Substitutions in a nanobody against a cyanobacterial nucleotidyl transferase domain protein

The target is a polymerase nucleotidyl transferase domain-containing protein from Cyanobacteriota: MEGSCPPTTSTVAAIRRRKRDQRIVLLRQQASALLMDHPNAHLWLFGSWARGDWDAFSDVDLLAIAPSRGEANRLAEAVLEAGMADDVLALSDQEWQERRTGDDPYWRAIGRDALRLSQP

The starting binder is a nanobody of 126 residues: DVQLVESGGGLVQAGGSLRVSCAASGRTFSDYSMGWFRQAPGKEREFVAAILARDGATYYADSVKGRFTISRDSAKNTVYLQMNSLKPEDTAVYYCAAAGLTGRKYYYTPSIYDYWGQGTQVTVSS

Residues are numbered sequentially along each chain, not by an antibody scheme. The site includes a target strand from Asp87 to Leu91, helical residues from Arg69 to Leu80 and from Glu95 to Trp107, and the acidic pair Asp59 and Asp61. Of the binder's three recognition loops, CDR3 makes most of the contacts. All structures and binding changes here are computed, and none has been checked by experiment.

The first trial puts alanine in place of CDR3 Thr102, which grazes target Asp87, Val88 and Leu89. The binder is predicted to perform like the starting design, which is retained. Ala102 meets target Leu80 and the loop trades some backbone hydrogen bonds for others, apparently an even exchange.

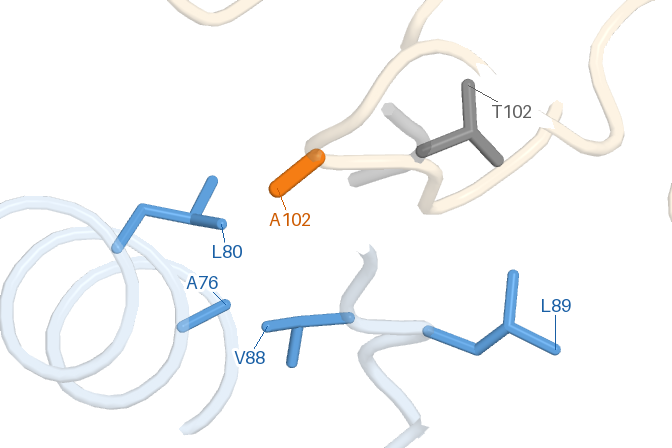
Alanine in place of Thr102 near target Leu80 and Val88, with the old side chain gray, the new one orange and target residues blue. Throughout, dashed lines are the polar contacts of just the one model drawn; the discussion ignores those that don't recur across predictions.

Next comes threonine in place of CDR3 Ser111, which hydrogen-bonds to target Asp104 and Trp107 and rests against target Tyr106. With it, the modelled binder appears to bind less tightly. No reliable pose emerges, so crowding by the branched side chain is only a guess.

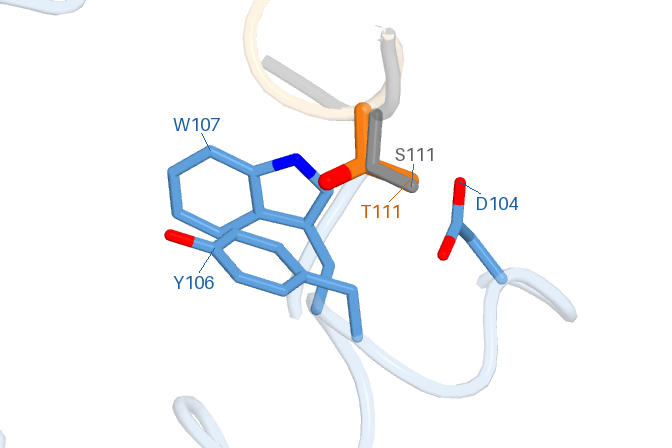
Threonine in place of Ser111, overlaid on the earlier pose, with target Asp104, Tyr106 and Trp107.

The third trial pairs phenylalanine in place of CDR1 Asp31, whose backbone bonds to target Asn73, with glutamate in place of CDR3 Ala99, which brushes target Arg69. What the pair produces is weaker predicted binding. The pose is uncertain, and neither substitution can be blamed alone.

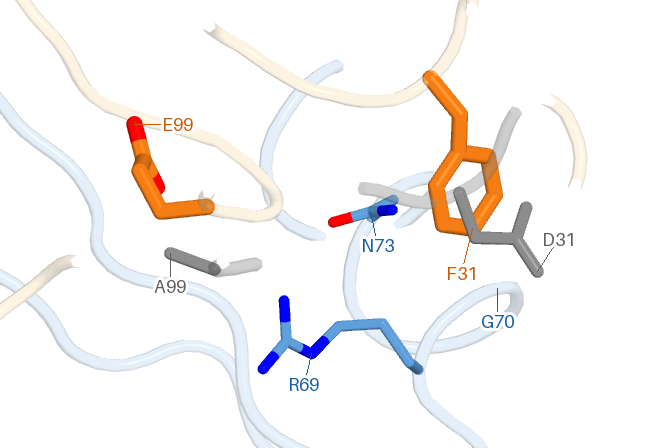
Phenylalanine in place of Asp31 and glutamate in place of Ala99, with target Arg69 and Asn73.

Aspartate in place of Ala99 then accompanies valine in place of CDR3 Lys105, which forms salt bridges with target Asp59 and Asp61 and contacts target Asp87. The combination seems to hurt predicted binding. There is no trustworthy structure, but losing a positive charge beside these acids is a plausible cost, and Asp99 may contribute.

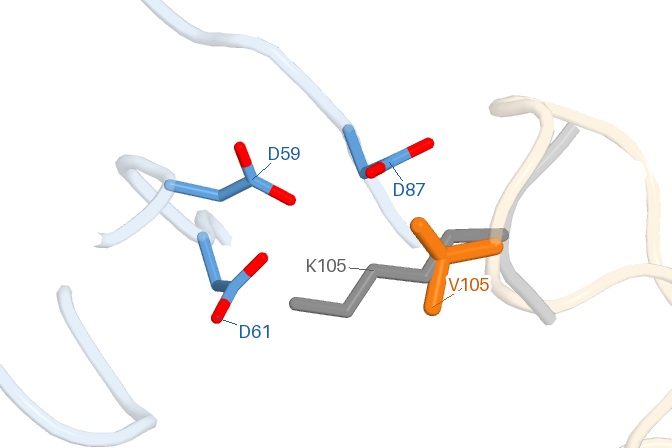
Valine in place of Lys105, with target Asp59, Asp61 and Asp87.

In CDR2, the fifth trial puts phenylalanine in place of Arg54, which lies against target Glu77 and Leu80, and leucine in place of Asp55, which has no lasting contact. Computed affinity decreases relative to the best design so far. The variant cannot be placed with confidence, leaving the cause open.

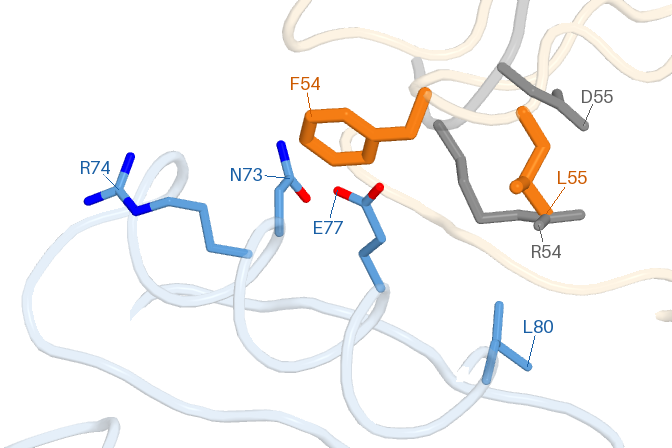
Phenylalanine in place of Arg54 and leucine in place of Asp55, with target Glu77 and Leu80.

The sixth trial puts isoleucine in place of CDR3 Tyr115, which just reaches target Glu95. With this included, the binder is expected to track the best design so far closely. Ile115 makes no steady contact, suggesting that the tyrosine contributes little in this design.

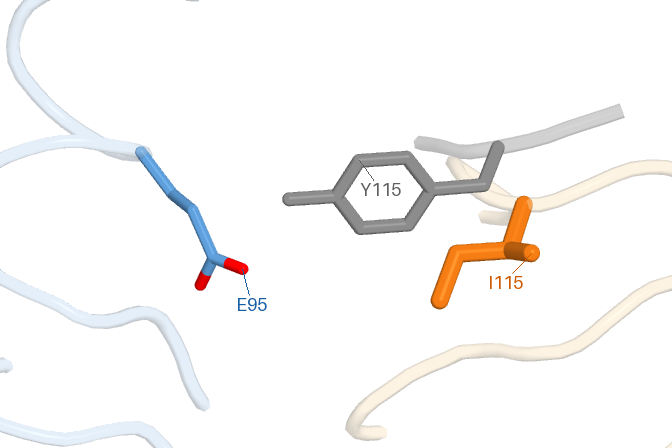
Isoleucine in place of Tyr115, with target Glu95.

Asparagine in place of Tyr115 is then combined with phenylalanine in place of CDR3 Ile112, which leans on target Tyr106. In the prediction, the binder performs like the best design so far. Phe112 lies against target Leu89 and Trp107 instead, perhaps swapping comparable hydrophobic contacts, while Asn115 finds no stable partner.

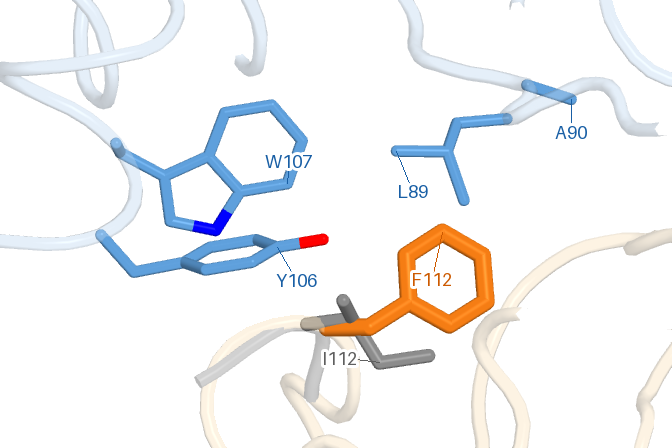
Phenylalanine in place of Ile112, with target Leu89, Tyr106 and Trp107.

The eighth trial has glutamate in place of Arg54, beside target Glu77 and Leu80, and glycine in place of Ala99, near target Arg69. With both, the modelled binder appears to bind just as tightly. Glu54 loses target Leu80, but binder Thr102 picks it up as the loop's backbone bonds rearrange, which may compensate.

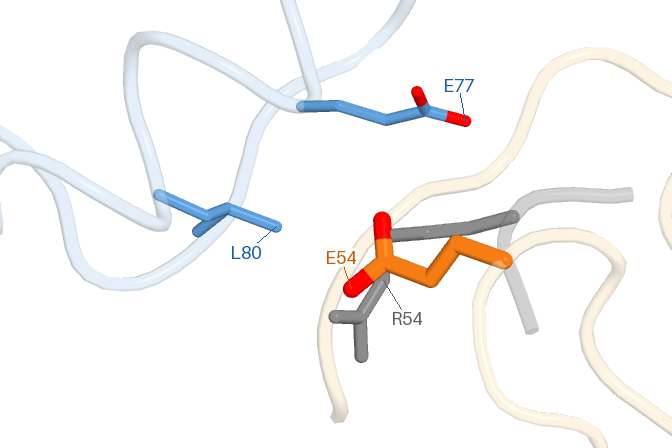
Glutamate in place of Arg54, with target Glu77 and Leu80.

Still on the starting design, the ninth trial puts tyrosine in place of both Arg54, against target Glu77 and Leu80, and Thr102, which skims the target strand. What this produces is tighter predicted binding, and both substitutions are carried forward. Tyr54 keeps the arginine's partners. Tyr102 nestles among target Asn73, Ala76, Glu77, Leu80, Val88 and Ala90, and hydrogen-bonds to that asparagine. Binder Gly100 and Tyr102 pair backbone to backbone with target Ala90 and Val88, replacing bonds from binder Leu101 and Gly103. A ring filling the space between helix and strand is a likely benefit, though this trial cannot separate the two tyrosines.

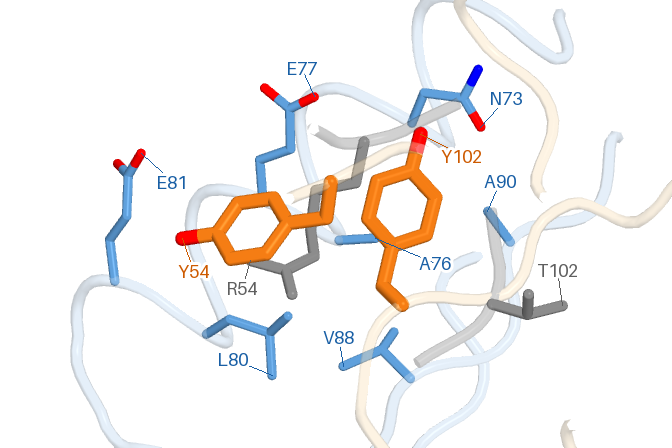
Tyrosine in place of Thr102 and Arg54, with target Asn73, Ala76, Glu77, Leu80, Val88 and Ala90.

The tenth trial revisits those contacts, with arginine in place of Tyr54 and leucine in place of Tyr102. The change seems to hurt computed binding. Arg54 touches target Leu80, Leu102 hardly reaches the strand, and binder Gly100 loses its backbone bond. Hydrophobicity alone may be insufficient at position 102, although position 54 also changes.

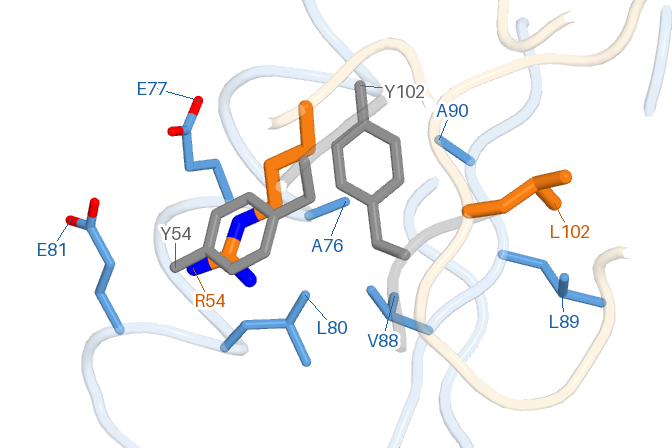
Leucine in place of Tyr102 and arginine in place of Tyr54, with target Glu77, Leu80 and Val88.

Next is phenylalanine in place of CDR1 Tyr32, now in only light contact with target Arg69. Predicted affinity matches the best design so far, so tyrosine stays. Phe32 rests on that arginine, suggesting that the hydroxyl is dispensable here.

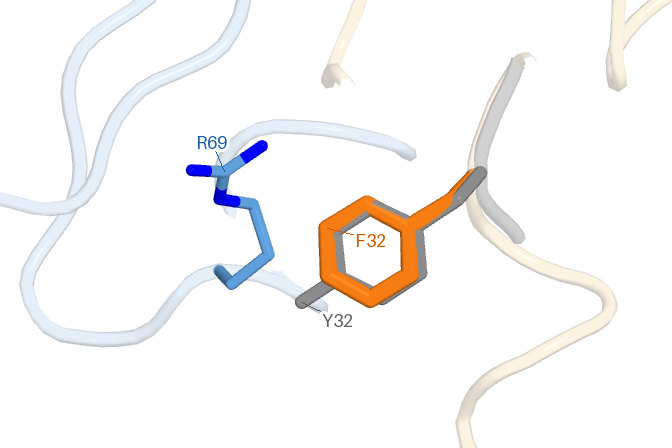
Phenylalanine in place of Tyr32, with target Arg69.

The twelfth trial puts glycine in place of Ser111, still engaged with target Asp104, Tyr106 and Trp107. As long as it is included, the binder is expected to underperform the best design so far. Only the backbone bond to target Trp107 survives, so the side chain's contacts probably matter.

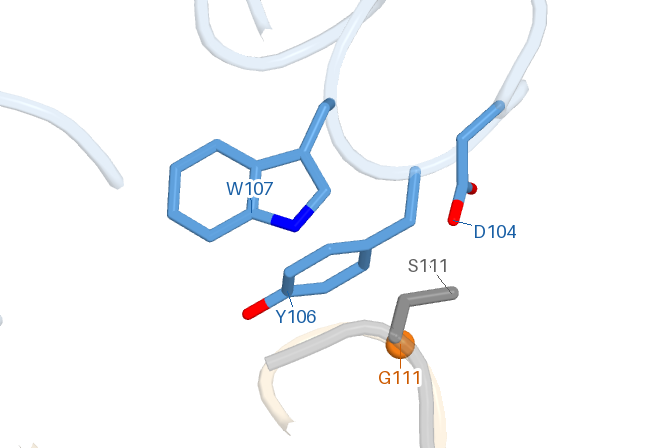
Glycine in place of Ser111, with target Asp104, Tyr106 and Trp107.

Histidine then goes in place of CDR3 Thr109, which sits against target Tyr106. The binder is computed to perform like the best design so far, which is retained. His109 keeps the same partner, and its extra bulk apparently adds little.

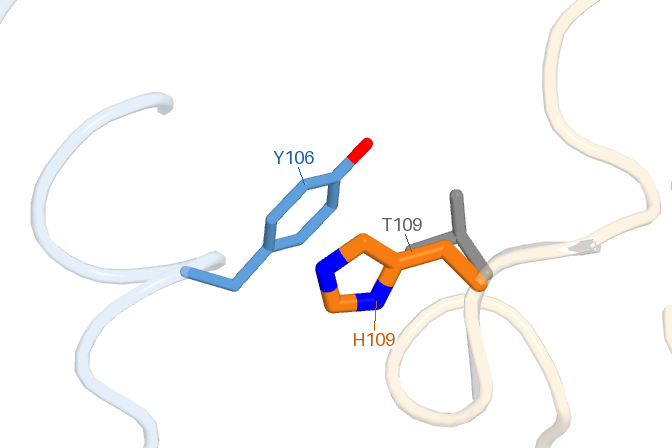
Histidine in place of Thr109, with target Tyr106.

The fourteenth trial puts phenylalanine in place of Tyr102, lodged between target helix and strand and bonded to target Asn73. With it, the modelled binder appears to bind just as tightly, and tyrosine stays. Phe102 loses that hydrogen bond but preserves the packing, implying that the ring matters more than the hydroxyl.

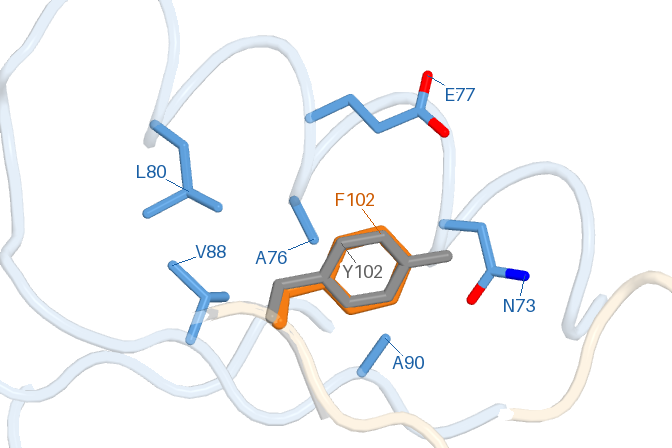
Phenylalanine in place of Tyr102, with target Asn73, Ala76, Leu80 and Val88.

Histidine in place of Ser111 again alters the contact with target Asp104, Tyr106 and Trp107. What it produces is tighter predicted binding, and it is carried forward. His111 preserves the serine's interactions and also presses against target Asp104. It seems to offer a polar group that glycine lacks and added surface, without threonine's branch next to the backbone.

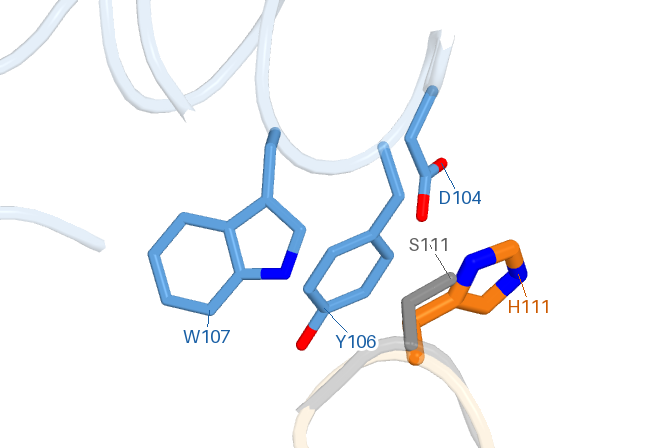
Histidine in place of Ser111, with target Asp104, Tyr106 and Trp107.

The sixteenth trial combines proline in place of Asp31, backbone-bonded to target Asn73, with aspartate in place of CDR3 Gly103, which grazes target Leu80, Asp86 and Asp87. The pair seems to hurt predicted binding severely. Pro31 loses the bond, and Asp103 brings a negative charge close to target Asp87. Either change could account for the drop.

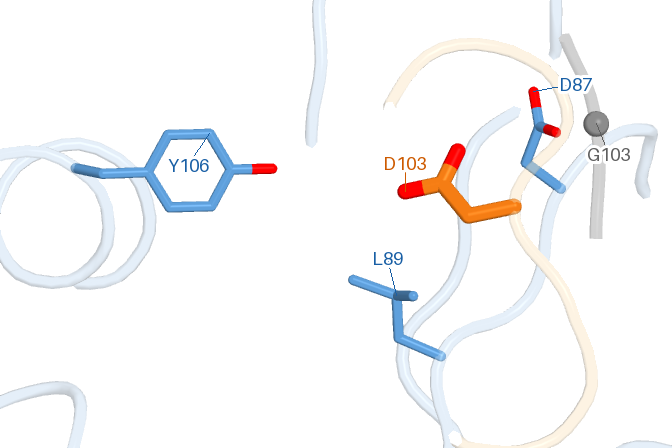
Aspartate in place of Gly103, with the old binder overlaid on the new pose, near target Asp87, Leu89 and Tyr106.

Within CDR3, aspartate now goes in place of Tyr108, which has no regular contact, and tyrosine in place of Asp114, which forms salt bridges with target Arg69 and Arg99. Predicted affinity increases greatly over the best design so far, and both are carried forward. Tyr114 lies against target Ala90, Leu91, Glu95, Arg99 and Trp107, with hydrogen bonds to target Arg99 and the backbone of target Ala90. Elsewhere, binder Tyr32 gains a bond to target Glu95, while binder His111 loses its bond to target Asp104. Broad aromatic packing plausibly outweighs the lost salt bridges. Asp108 makes no steady contact, but its share is not isolated.

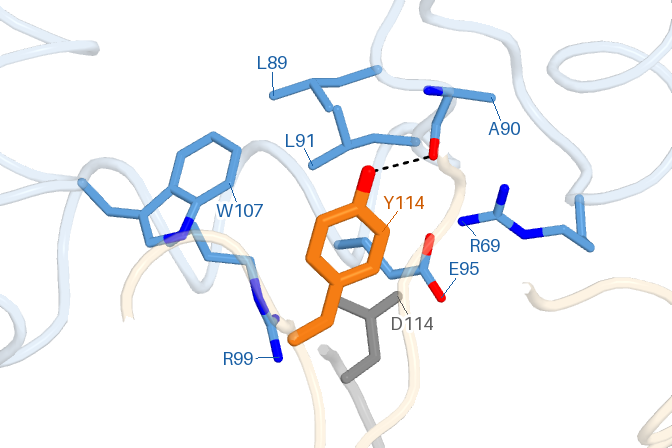
Tyrosine in place of Asp114, with target Arg69, Ala90, Leu91, Glu95, Arg99 and Trp107.

The eighteenth trial puts arginine in place of Tyr32, which now rests on target Arg69 and bonds to target Glu95. With this included, the binder is expected to fall far short of the best design so far. Arg32 forms a salt bridge with the glutamate but sits close to the target's arginine, and binder Tyr114 loses its packing against target Ala90. Repulsion probably outweighs the new attraction.

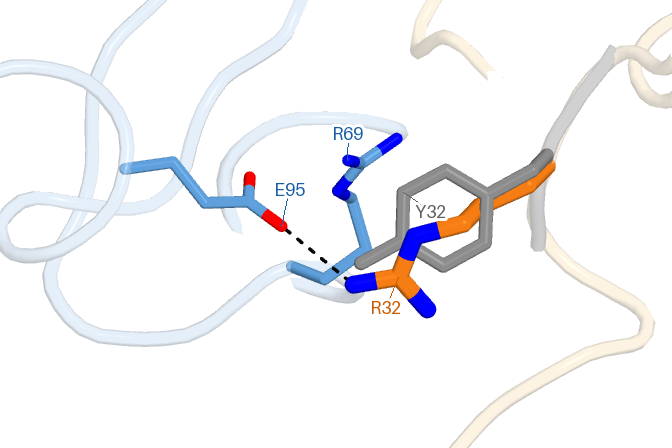
Arginine in place of Tyr32, with target Arg69 and Glu95.

The best design overall comes from the seventeenth trial. It carries Tyr54, Tyr102, Asp108, His111 and Tyr114, has a confidently modelled interface, and is predicted to bind far better than the start.

Its sequence is: DVQLVESGGGLVQAGGSLRVSCAASGRTFSDYSMGWFRQAPGKEREFVAAILAYDGATYYADSVKGRFTISRDSAKNTVYLQMNSLKPEDTAVYYCAAAGLYGRKYYDTPHIYYYWGQGTQVTVSS

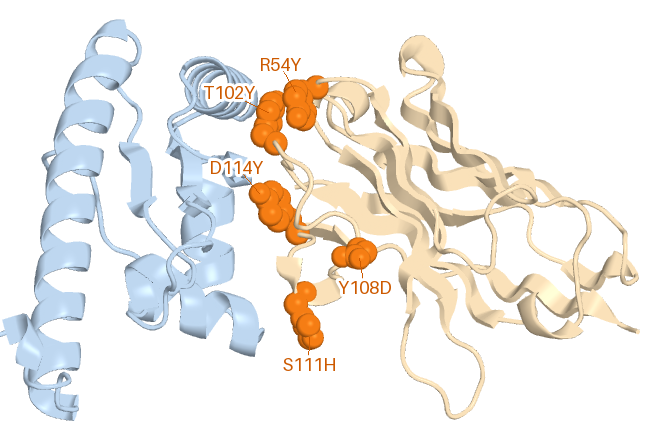
The final complex, with the target pale blue, the binder pale orange and side chains that differ from the start as orange spheres.

Against this target, the predictions favor a CDR3 that pairs its backbone with target Val88 and Ala90 and carries aromatic rings: tyrosine or phenylalanine at binder position 102, and tyrosine at 114, though each tyrosine arrives with a second substitution. At binder position 111 they favor histidine over serine, and disfavor threonine and glycine. The favored design also keeps binder Lys105 by target Asp59 and Asp61, binder Tyr106 against target Phe46 and Asp61, and an uncharged ring at binder position 32. Binder positions 109, 112 and 115 tolerate the substitutions tried. The predictions argue against a positive side chain at binder position 32, beside target Arg69, and, less certainly, against a negative one at 103, beside target Asp87.